The target is a GYD domain-containing protein from Halobacteria.

Target sequence: MPTYVTLWNFTPEGAKTVQDSPSNLDRVADRFQELGGELREYYLLMGQYDSVSICDFPDDQTAAQAVLSVLEEGNATAETLRGFTGEEFAKMVDDMA

Starting antibody Fv, numbered sequentially along each chain: VH: QVQLVQSGAEVKKPGSSVKVSCKASGGTSSGYVISWVRQAPGQGLEWMGGIIVKLDRTNYAQKFQGRVTITADESTSTAYMELSSLRSEDTAVYYCARATFDPKGRSSYVWGKGTTVTVSS VL: QSVLTQPPSVSAAPGQKVTISCSGSSSNIGSYRVSWYQQLPGTAPKLLIYDNDERASGIPDRFSGSKSGTSATLGITGLQTGDEADYYCGTKEGLRIRILVFGGGTKLTVL

A model of the two together, with the target as the first chain:
Amino acid sequence: MPTYVTLWNFTPEGAKTVQDSPSNLDRVADRFQELGGELREYYLLMGQYDSVSICDFPDDQTAAQAVLSVLEEGNATAETLRGFTGEEFAKMVDDMA
Amino acid sequence: QVQLVQSGAEVKKPGSSVKVSCKASGGTSSGYVISWVRQAPGQGLEWMGGIIVKLDRTNYAQKFQGRVTITADESTSTAYMELSSLRSEDTAVYYCARATFDPKGRSSYVWGKGTTVTVSS
Amino acid sequence: QSVLTQPPSVSAAPGQKVTISCSGSSSNIGSYRVSWYQQLPGTAPKLLIYDNDERASGIPDRFSGSKSGTSATLGITGLQTGDEADYYCGTKEGLRIRILVFGGGTKLTVL
């Protein structure tokens, strides 16, 4: 199951409505499930990025659609990384032998 | 306006299993999220588990872990809940519920009418 | 024991107003949106309110919902004898396959 890690930053518009962020996270989680994925974990961060999400989606196109659905609201920017679990990593190494 | 059609009532003996079906009809096929909730006579609503169909990923309430299996067939728009090792305490109405979204993206649930399962000797 | 706490019963005369409370925690009501259901005897639960305060299609405006902190409230005005039912609050818990959590239910009697 493909894993995607997205690093988010609030836009100026998003920062102005930060009090709505918990409700927005609930809506985003529902939207991701409607697309056939799952928001597994979310962390508000201190530092270079404002938050991180760890998601599963059936394919890259679905993951891209999910991120775009958040971006079109204008409240955040995103950097998305295709991730592999520790188990997937171990299997890749085994198959290299 | 999706409607959920559940399988008919069942009478089962203790120790057996029951498999209840829930078919989406009257609109778009839903294969996204299906939840199962039961209600024993005179009792409240109790979540049993759910499935994200496209990920084939299930989550079960701890109380039912090991006895409940939730599956789905996307091609027929049908979800299933199977409960094994039945006891008299499992006598209840079993509901399926599906997440749905209004035009503004706000979520709610559509519920089936329920399937009565009676467990008796 | 239900995850969300509701009073076991409430009563009021026809035409009056009643409120039904629902108490939870930061892990459910505090983080996720609340729904309210009406269950008439012998029937499946019927959605009244979703998204904290939105009425479901066909629900009259004498039904209202609100949420503050870790608590939610269903309001019913202009009580009718047909409003006698069990009322449940429900919400989600966690981000993953959303666990549904419910209150224990409130029996409304219209006297």

All structures and binding outcomes here are predictions, with no experimental measurements behind them.

The first mutant combines heavy L55P/S107P with light L95F. Heavy Leu55 packs against target Met1, Gly37, Phe57 and Pro58, heavy Ser107 hydrogen-bonds to target Asp30, and light Leu95 lies against target Leu25, Leu39 and Glu41. The mutant is predicted to impair binding severely. No reliable bound structure emerges, so the cause is uncertain, though the prolines may distort their loops.

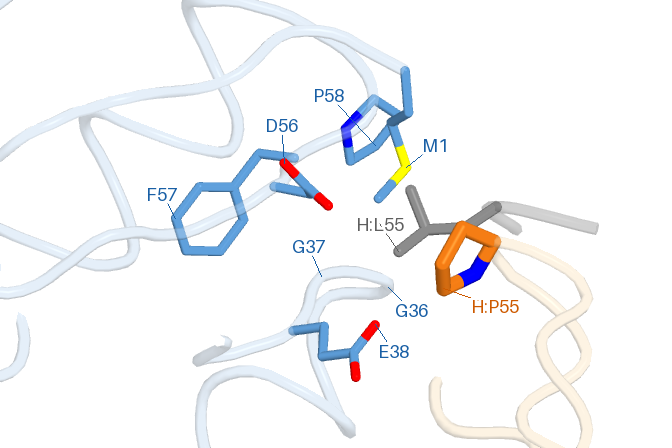
Heavy L55P near target Met1, Gly37, Phe57 and Pro58, with the old side chain gray, the new one orange and target residues blue. Only one of the repeated predictions is pictured each time, with dashes for its possible hydrogen bonds; the text goes by what most predictions agree on, which may be fewer bonds.

Heavy L55V alone shortens the same leucine in CDR-H2. The modelled interaction gets weaker. Valine keeps only target Met1, and heavy Arg57 stops packing on target Asp56. A side chain branched so near the backbone may fit this spot poorly.

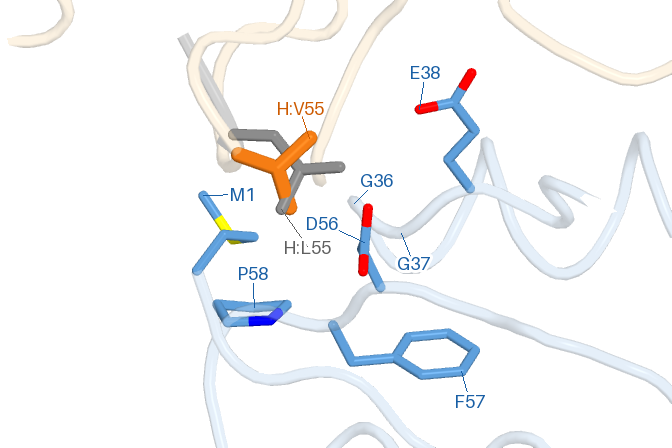
Heavy L55V with target Met1, Gly37, Phe57 and Pro58.

Heavy L55S is paired with light R98T, which removes salt bridges to target Asp26 and Asp30 and packing on Gln33. Predicted binding is about unchanged, and the starting design remains the running best. Ser55 rests on target Gly36, while Thr98 makes no lasting contact. New contacts from light Ile97 to target Asp30 and Gln33 may offset the losses.

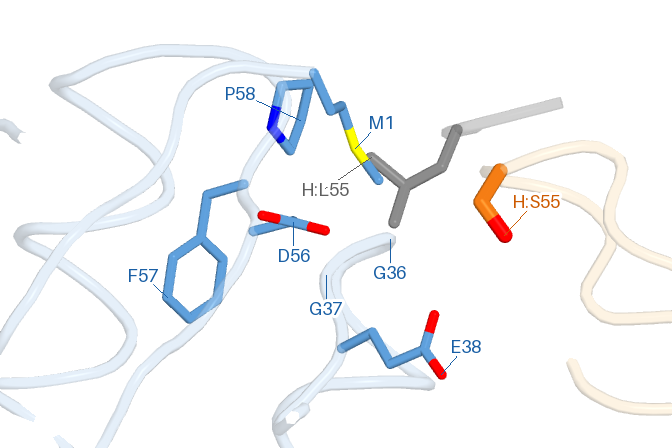
Heavy L55S with target Met1, Gly36 and Gly37.

Heavy A99L/T100V changes two CDR-H3 residues that have no steady hold on the target. The pair is predicted to improve binding and becomes the running best. Leu99 reaches target Asp30, Val100 makes no steady contact, and heavy Leu55 shifts from target Phe57 and Pro58 toward Gly36. The longer leucine plausibly fills space beside the target helix, although valine could help by shaping the loop.

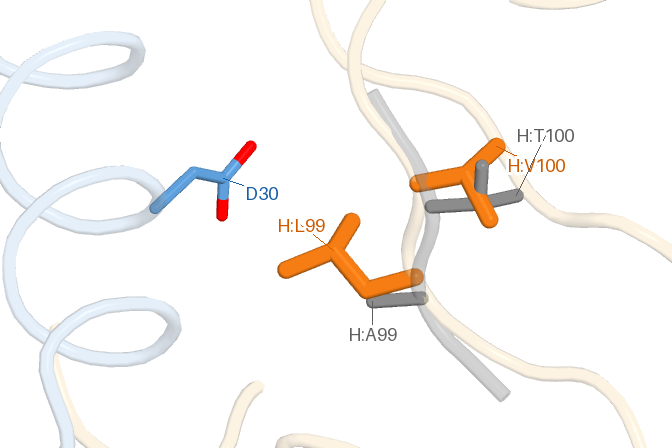
Heavy A99L/T100V beside target Asp30.

Heavy F101L with light Y32F alters a phenylalanine lying on target Asp30, Arg31 and Glu34 and a tyrosine lying on target Asp26. The predicted effect is neutral, and neither is kept. Leu101 retains Arg31 and Glu34, and Phe32 retains Asp26, suggesting that the heavy-chain ring and the light-chain hydroxyl are dispensable.

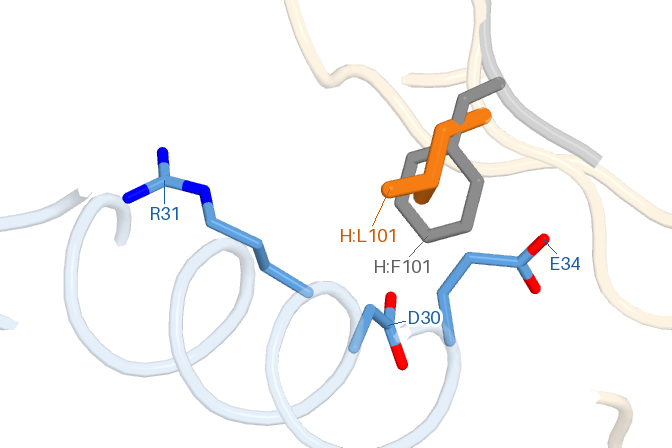
Heavy F101L with target Asp30, Arg31 and Glu34.

Heavy Y32F/F101L/R106Y repeats the substitution at 101, while also replacing Tyr32, which packs on target Glu34, and Arg106, which grazes target Arg27. This is expected to enhance affinity, and all three pass into the running best. Tyr106 packs on Arg27 and Leu101 on Arg31 and Glu34. Phe32 loses its contact, but heavy Gly31 gains a backbone-to-backbone hydrogen bond with Glu34. Exchanging a repelling positive charge for a ring that can lie against arginine is a likely benefit, though it is not tested alone.

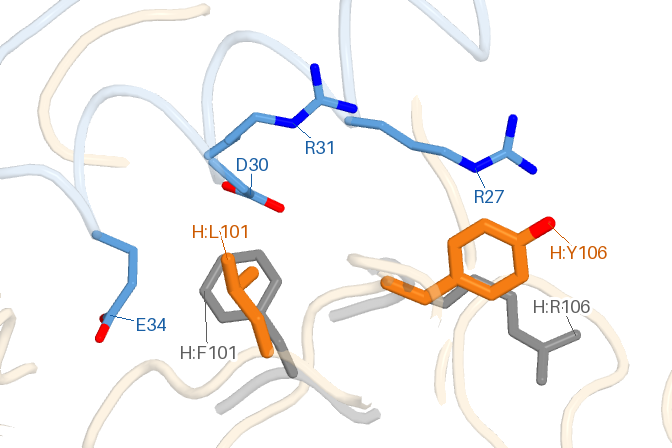
Heavy F101L/R106Y with target Arg27, Asp30, Arg31 and Glu34.

Light E93V replaces a CDR-L3 glutamate with no steady target contact. The substitution is computed to be favorable and joins the running best. Valine makes no steady contact either, but light Arg33 gains a hydrogen bond to the backbone of target Asp26, and light Leu95 a backbone hydrogen bond to target Gln33, while light Lys92 loses a salt bridge to Asp26. The benefit seems indirect, perhaps from resettling the loop or removing negative charge near an acidic surface.

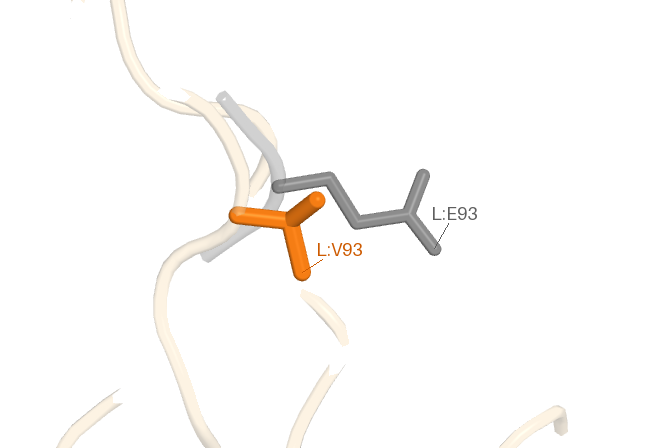
Light E93V, with no target residue near enough to draw.

Heavy K54N/L101A comes with light L95N. Lys54 touches target Gly36, Leu101 covers target Arg31 and Glu34, and Leu95 packs on target Leu25 and Leu39. The modelled interaction gets much weaker. Asn54 keeps Gly36, but Ala101 offers only a backbone hydrogen bond to Glu34, and Asn95 merely brushes the target. Losing the nonpolar packing of both leucines probably outweighs the polar contacts gained.

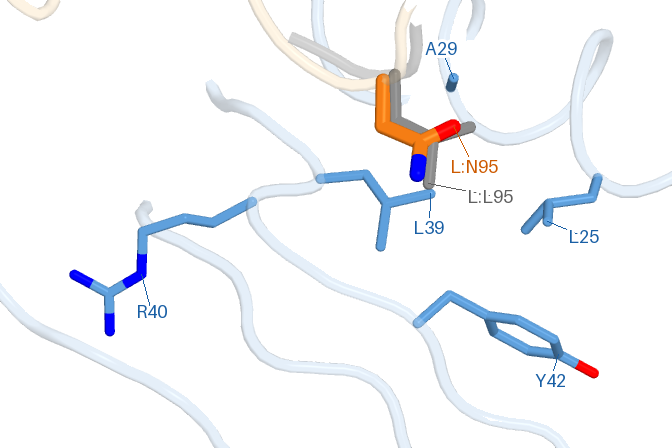
Light L95N with target Leu25, Ala29 and Leu39.

Heavy R57M/Y106L removes the salt bridges from Arg57 to target Glu38 and Asp56, along with the ring on target Arg27. The predicted effect is strongly negative. Met57 packs on Glu38 but cannot pair with its charge, and Leu106 hardly reaches Arg27. Either loss could contribute.

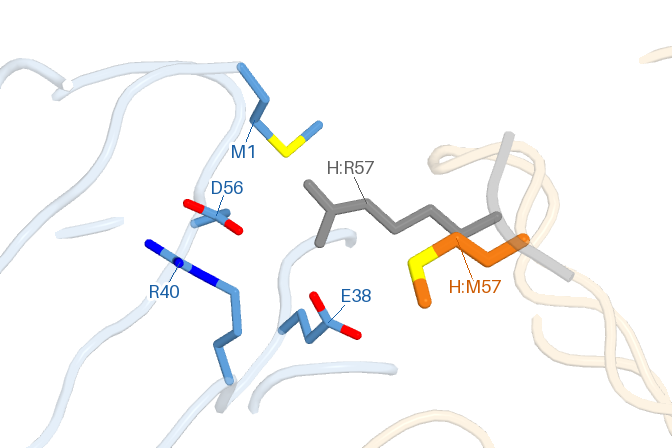
Heavy R57M with target Glu38, Arg40 and Asp56.

Heavy S29R/V33L with light Y32K changes a serine hydrogen-bonded to target Glu34, a valine on target Gln33 and a tyrosine on target Asp26. The combination is expected to reduce affinity. Arg29 forms a salt bridge with Glu34, and the other two keep their partners, but heavy Gly31 loses its backbone bond to Glu34. Larger side chains may displace CDR-H1 at a cost that the salt bridge does not repay.

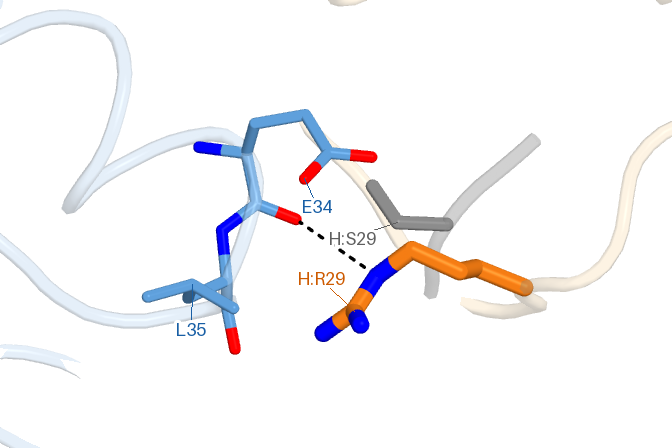
Heavy S29R with target Glu34 and Leu35.

Heavy R57N with light Y32V revisits the arginine bridging target Glu38 and Asp56 and the tyrosine on target Asp26. The pair is computed to be unfavorable. Val32 still packs on Asp26, whereas Asn57 keeps only a hydrogen bond to Glu38. As with methionine, a neutral residue seems a poor replacement between these acids.

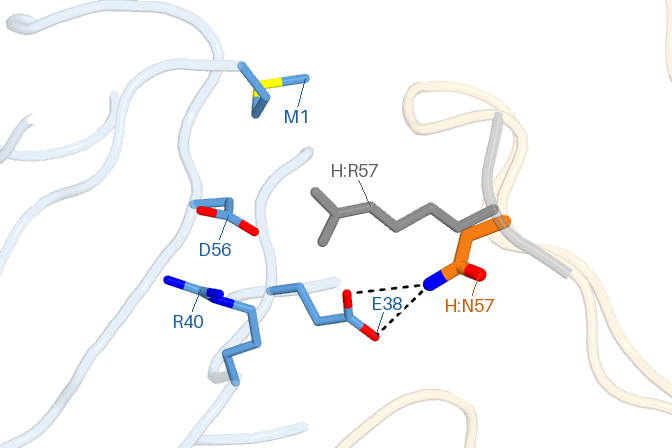
Heavy R57N with target Glu38, Arg40 and Asp56.

Heavy G31V with light R98Y replaces the glycine bonded to the backbone of target Glu34 and the arginine paired with target Asp26 and Asp30. These substitutions are predicted to impair binding greatly. Both new residues only skim the target, and light Arg33 loses its hydrogen bonds to Asp26. Since an earlier mutant tolerates threonine at 98, tyrosine's bulk or the loss of glycine may matter more than the charge.

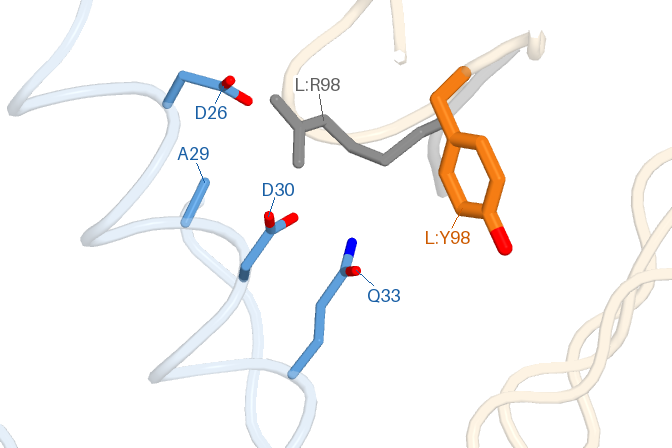
Light R98Y with target Asp26, Asp30 and Gln33.

Heavy S29T adds a methyl group to the serine that hydrogen-bonds to target Glu34. The modelled interaction stays about as strong, and serine is retained. Threonine makes only glancing contact with Glu34, so this hydrogen bond appears to contribute little.

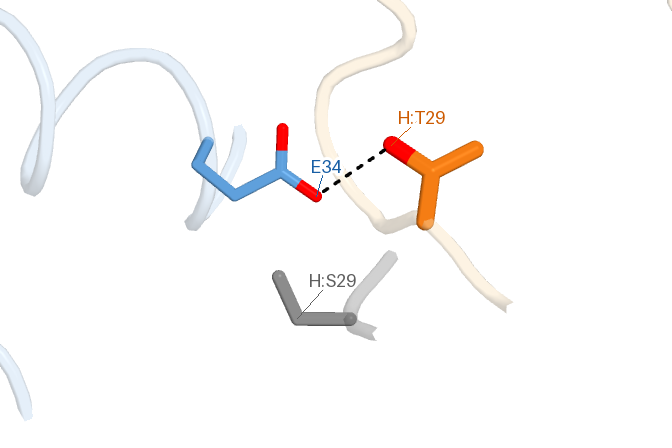
Heavy S29T beside target Glu34.

Light R96H changes an arginine that packs on target Glu38 and Arg40, hydrogen-bonds to Gln33 and Arg40, and forms a salt bridge with Glu41. It is expected to reduce affinity sharply. Histidine preserves the hydrogen bonds and the packing on Arg40 but loses Glu38 and Glu41. Being shorter and mostly uncharged, it apparently cannot serve the acids along this strand.

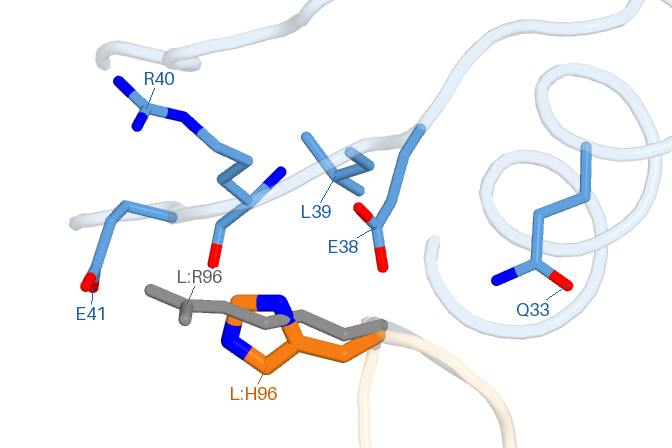
Light R96H with target Glu38, Arg40 and Glu41.

Heavy G31P/L99Y alters the glycine bonded to target Glu34 and the leucine on target Asp30. The modelled interaction gets far weaker. Pro31 touches target Leu35 but has no amide hydrogen to donate, and the backbone bond disappears. Tyr99 packs on Glu34 instead of Asp30, perhaps because it is too large for the leucine's place.

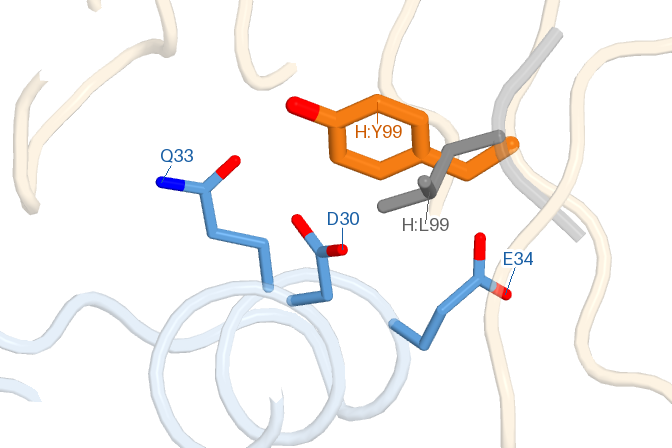
Heavy L99Y with target Asp30, Gln33 and Glu34.

Heavy G31Y changes only that glycine and so isolates its role at target Glu34. The predicted effect is negative. Tyrosine packs on target Leu35 and Gly36, but the backbone bond is lost, as with valine and proline, and heavy Leu55 leaves Gly36. Glycine probably permits a close approach that larger residues obstruct.

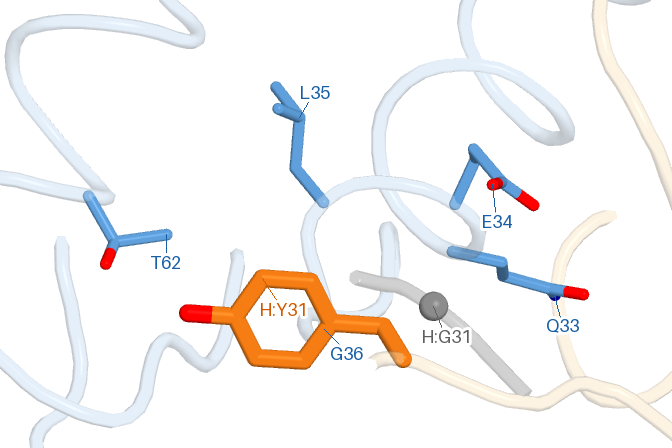
Heavy G31Y with target Glu34, Leu35 and Gly36.

Heavy S29N/L101I with light L95A replaces the serine at target Glu34, the leucine on target Arg31 and Glu34, and the leucine on target Leu25 and Leu39. The mutant is computed to be highly unfavorable. Asn29 loses contact, Ile101 keeps its partners and adds target Asp30, and Ala95 scarcely meets the target. Light Arg33 also loses its hydrogen bonds to target Asp26. Lost hydrophobic packing at 95 is the likeliest cause, though that position is never changed alone.

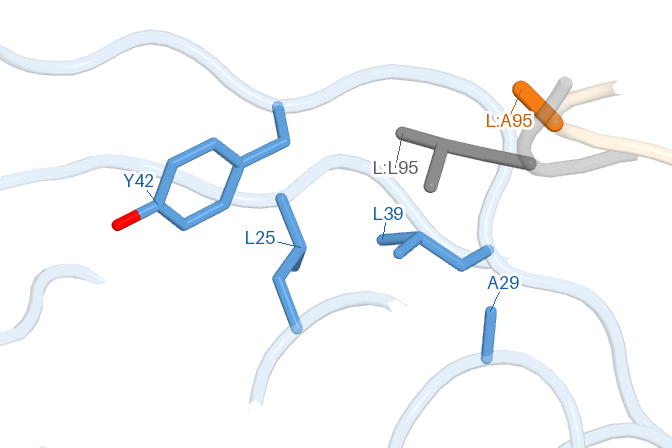
Light L95A with target Leu25, Ala29 and Leu39.

The best design overall carries heavy Y32F/A99L/T100V/F101L/R106Y and light E93V. It is predicted to bind far better than the starting antibody, with a confidently modelled interface.

Final sequence: VH: QVQLVQSGAEVKKPGSSVKVSCKASGGTSSGFVISWVRQAPGQGLEWMGGIIVKLDRTNYAQKFQGRVTITADESTSTAYMELSSLRSEDTAVYYCARLVLDPKGYSSYVWGKGTTVTVSS VL: QSVLTQPPSVSAAPGQKVTISCSGSSSNIGSYRVSWYQQLPGTAPKLLIYDNDERASGIPDRFSGSKSGTSATLGITGLQTGDEADYYCGTKVGLRIRILVFGGGTKLTVL

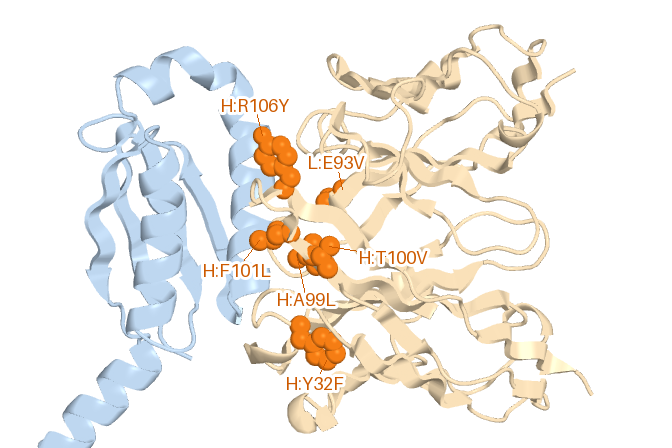
The final complex, with the target pale blue, the antibody pale orange and the substituted side chains as orange spheres.

Against this target's acidic helix and adjoining strand, the predictions favor long, positively charged side chains facing the acids. Light Arg96, at target Glu41, has the clearest support, followed by heavy Arg57 between target Glu38 and Asp56. Light Arg33, Lys92 and Arg98 pair with target Asp26 or Asp30, although Arg98 is replaceable in one combination. Target Arg27 is instead met by light Asp51 and the ring of heavy Tyr106.

Nonpolar packing appears best supplied by leucines: light 95 on target Leu25 and Leu39, heavy 99 and 101 along the helix, and heavy 55 near target Met1 and Gly37. The predictions also favor glycine at heavy 31, for its backbone bond to target Glu34, and valine over glutamate at light 93. They argue against valine at heavy 55, bulk at heavy 31 and histidine at light 96, and, on evidence from combined substitutions, against shrinking light Leu95, neutralizing heavy Arg57 or putting proline into the contact loops.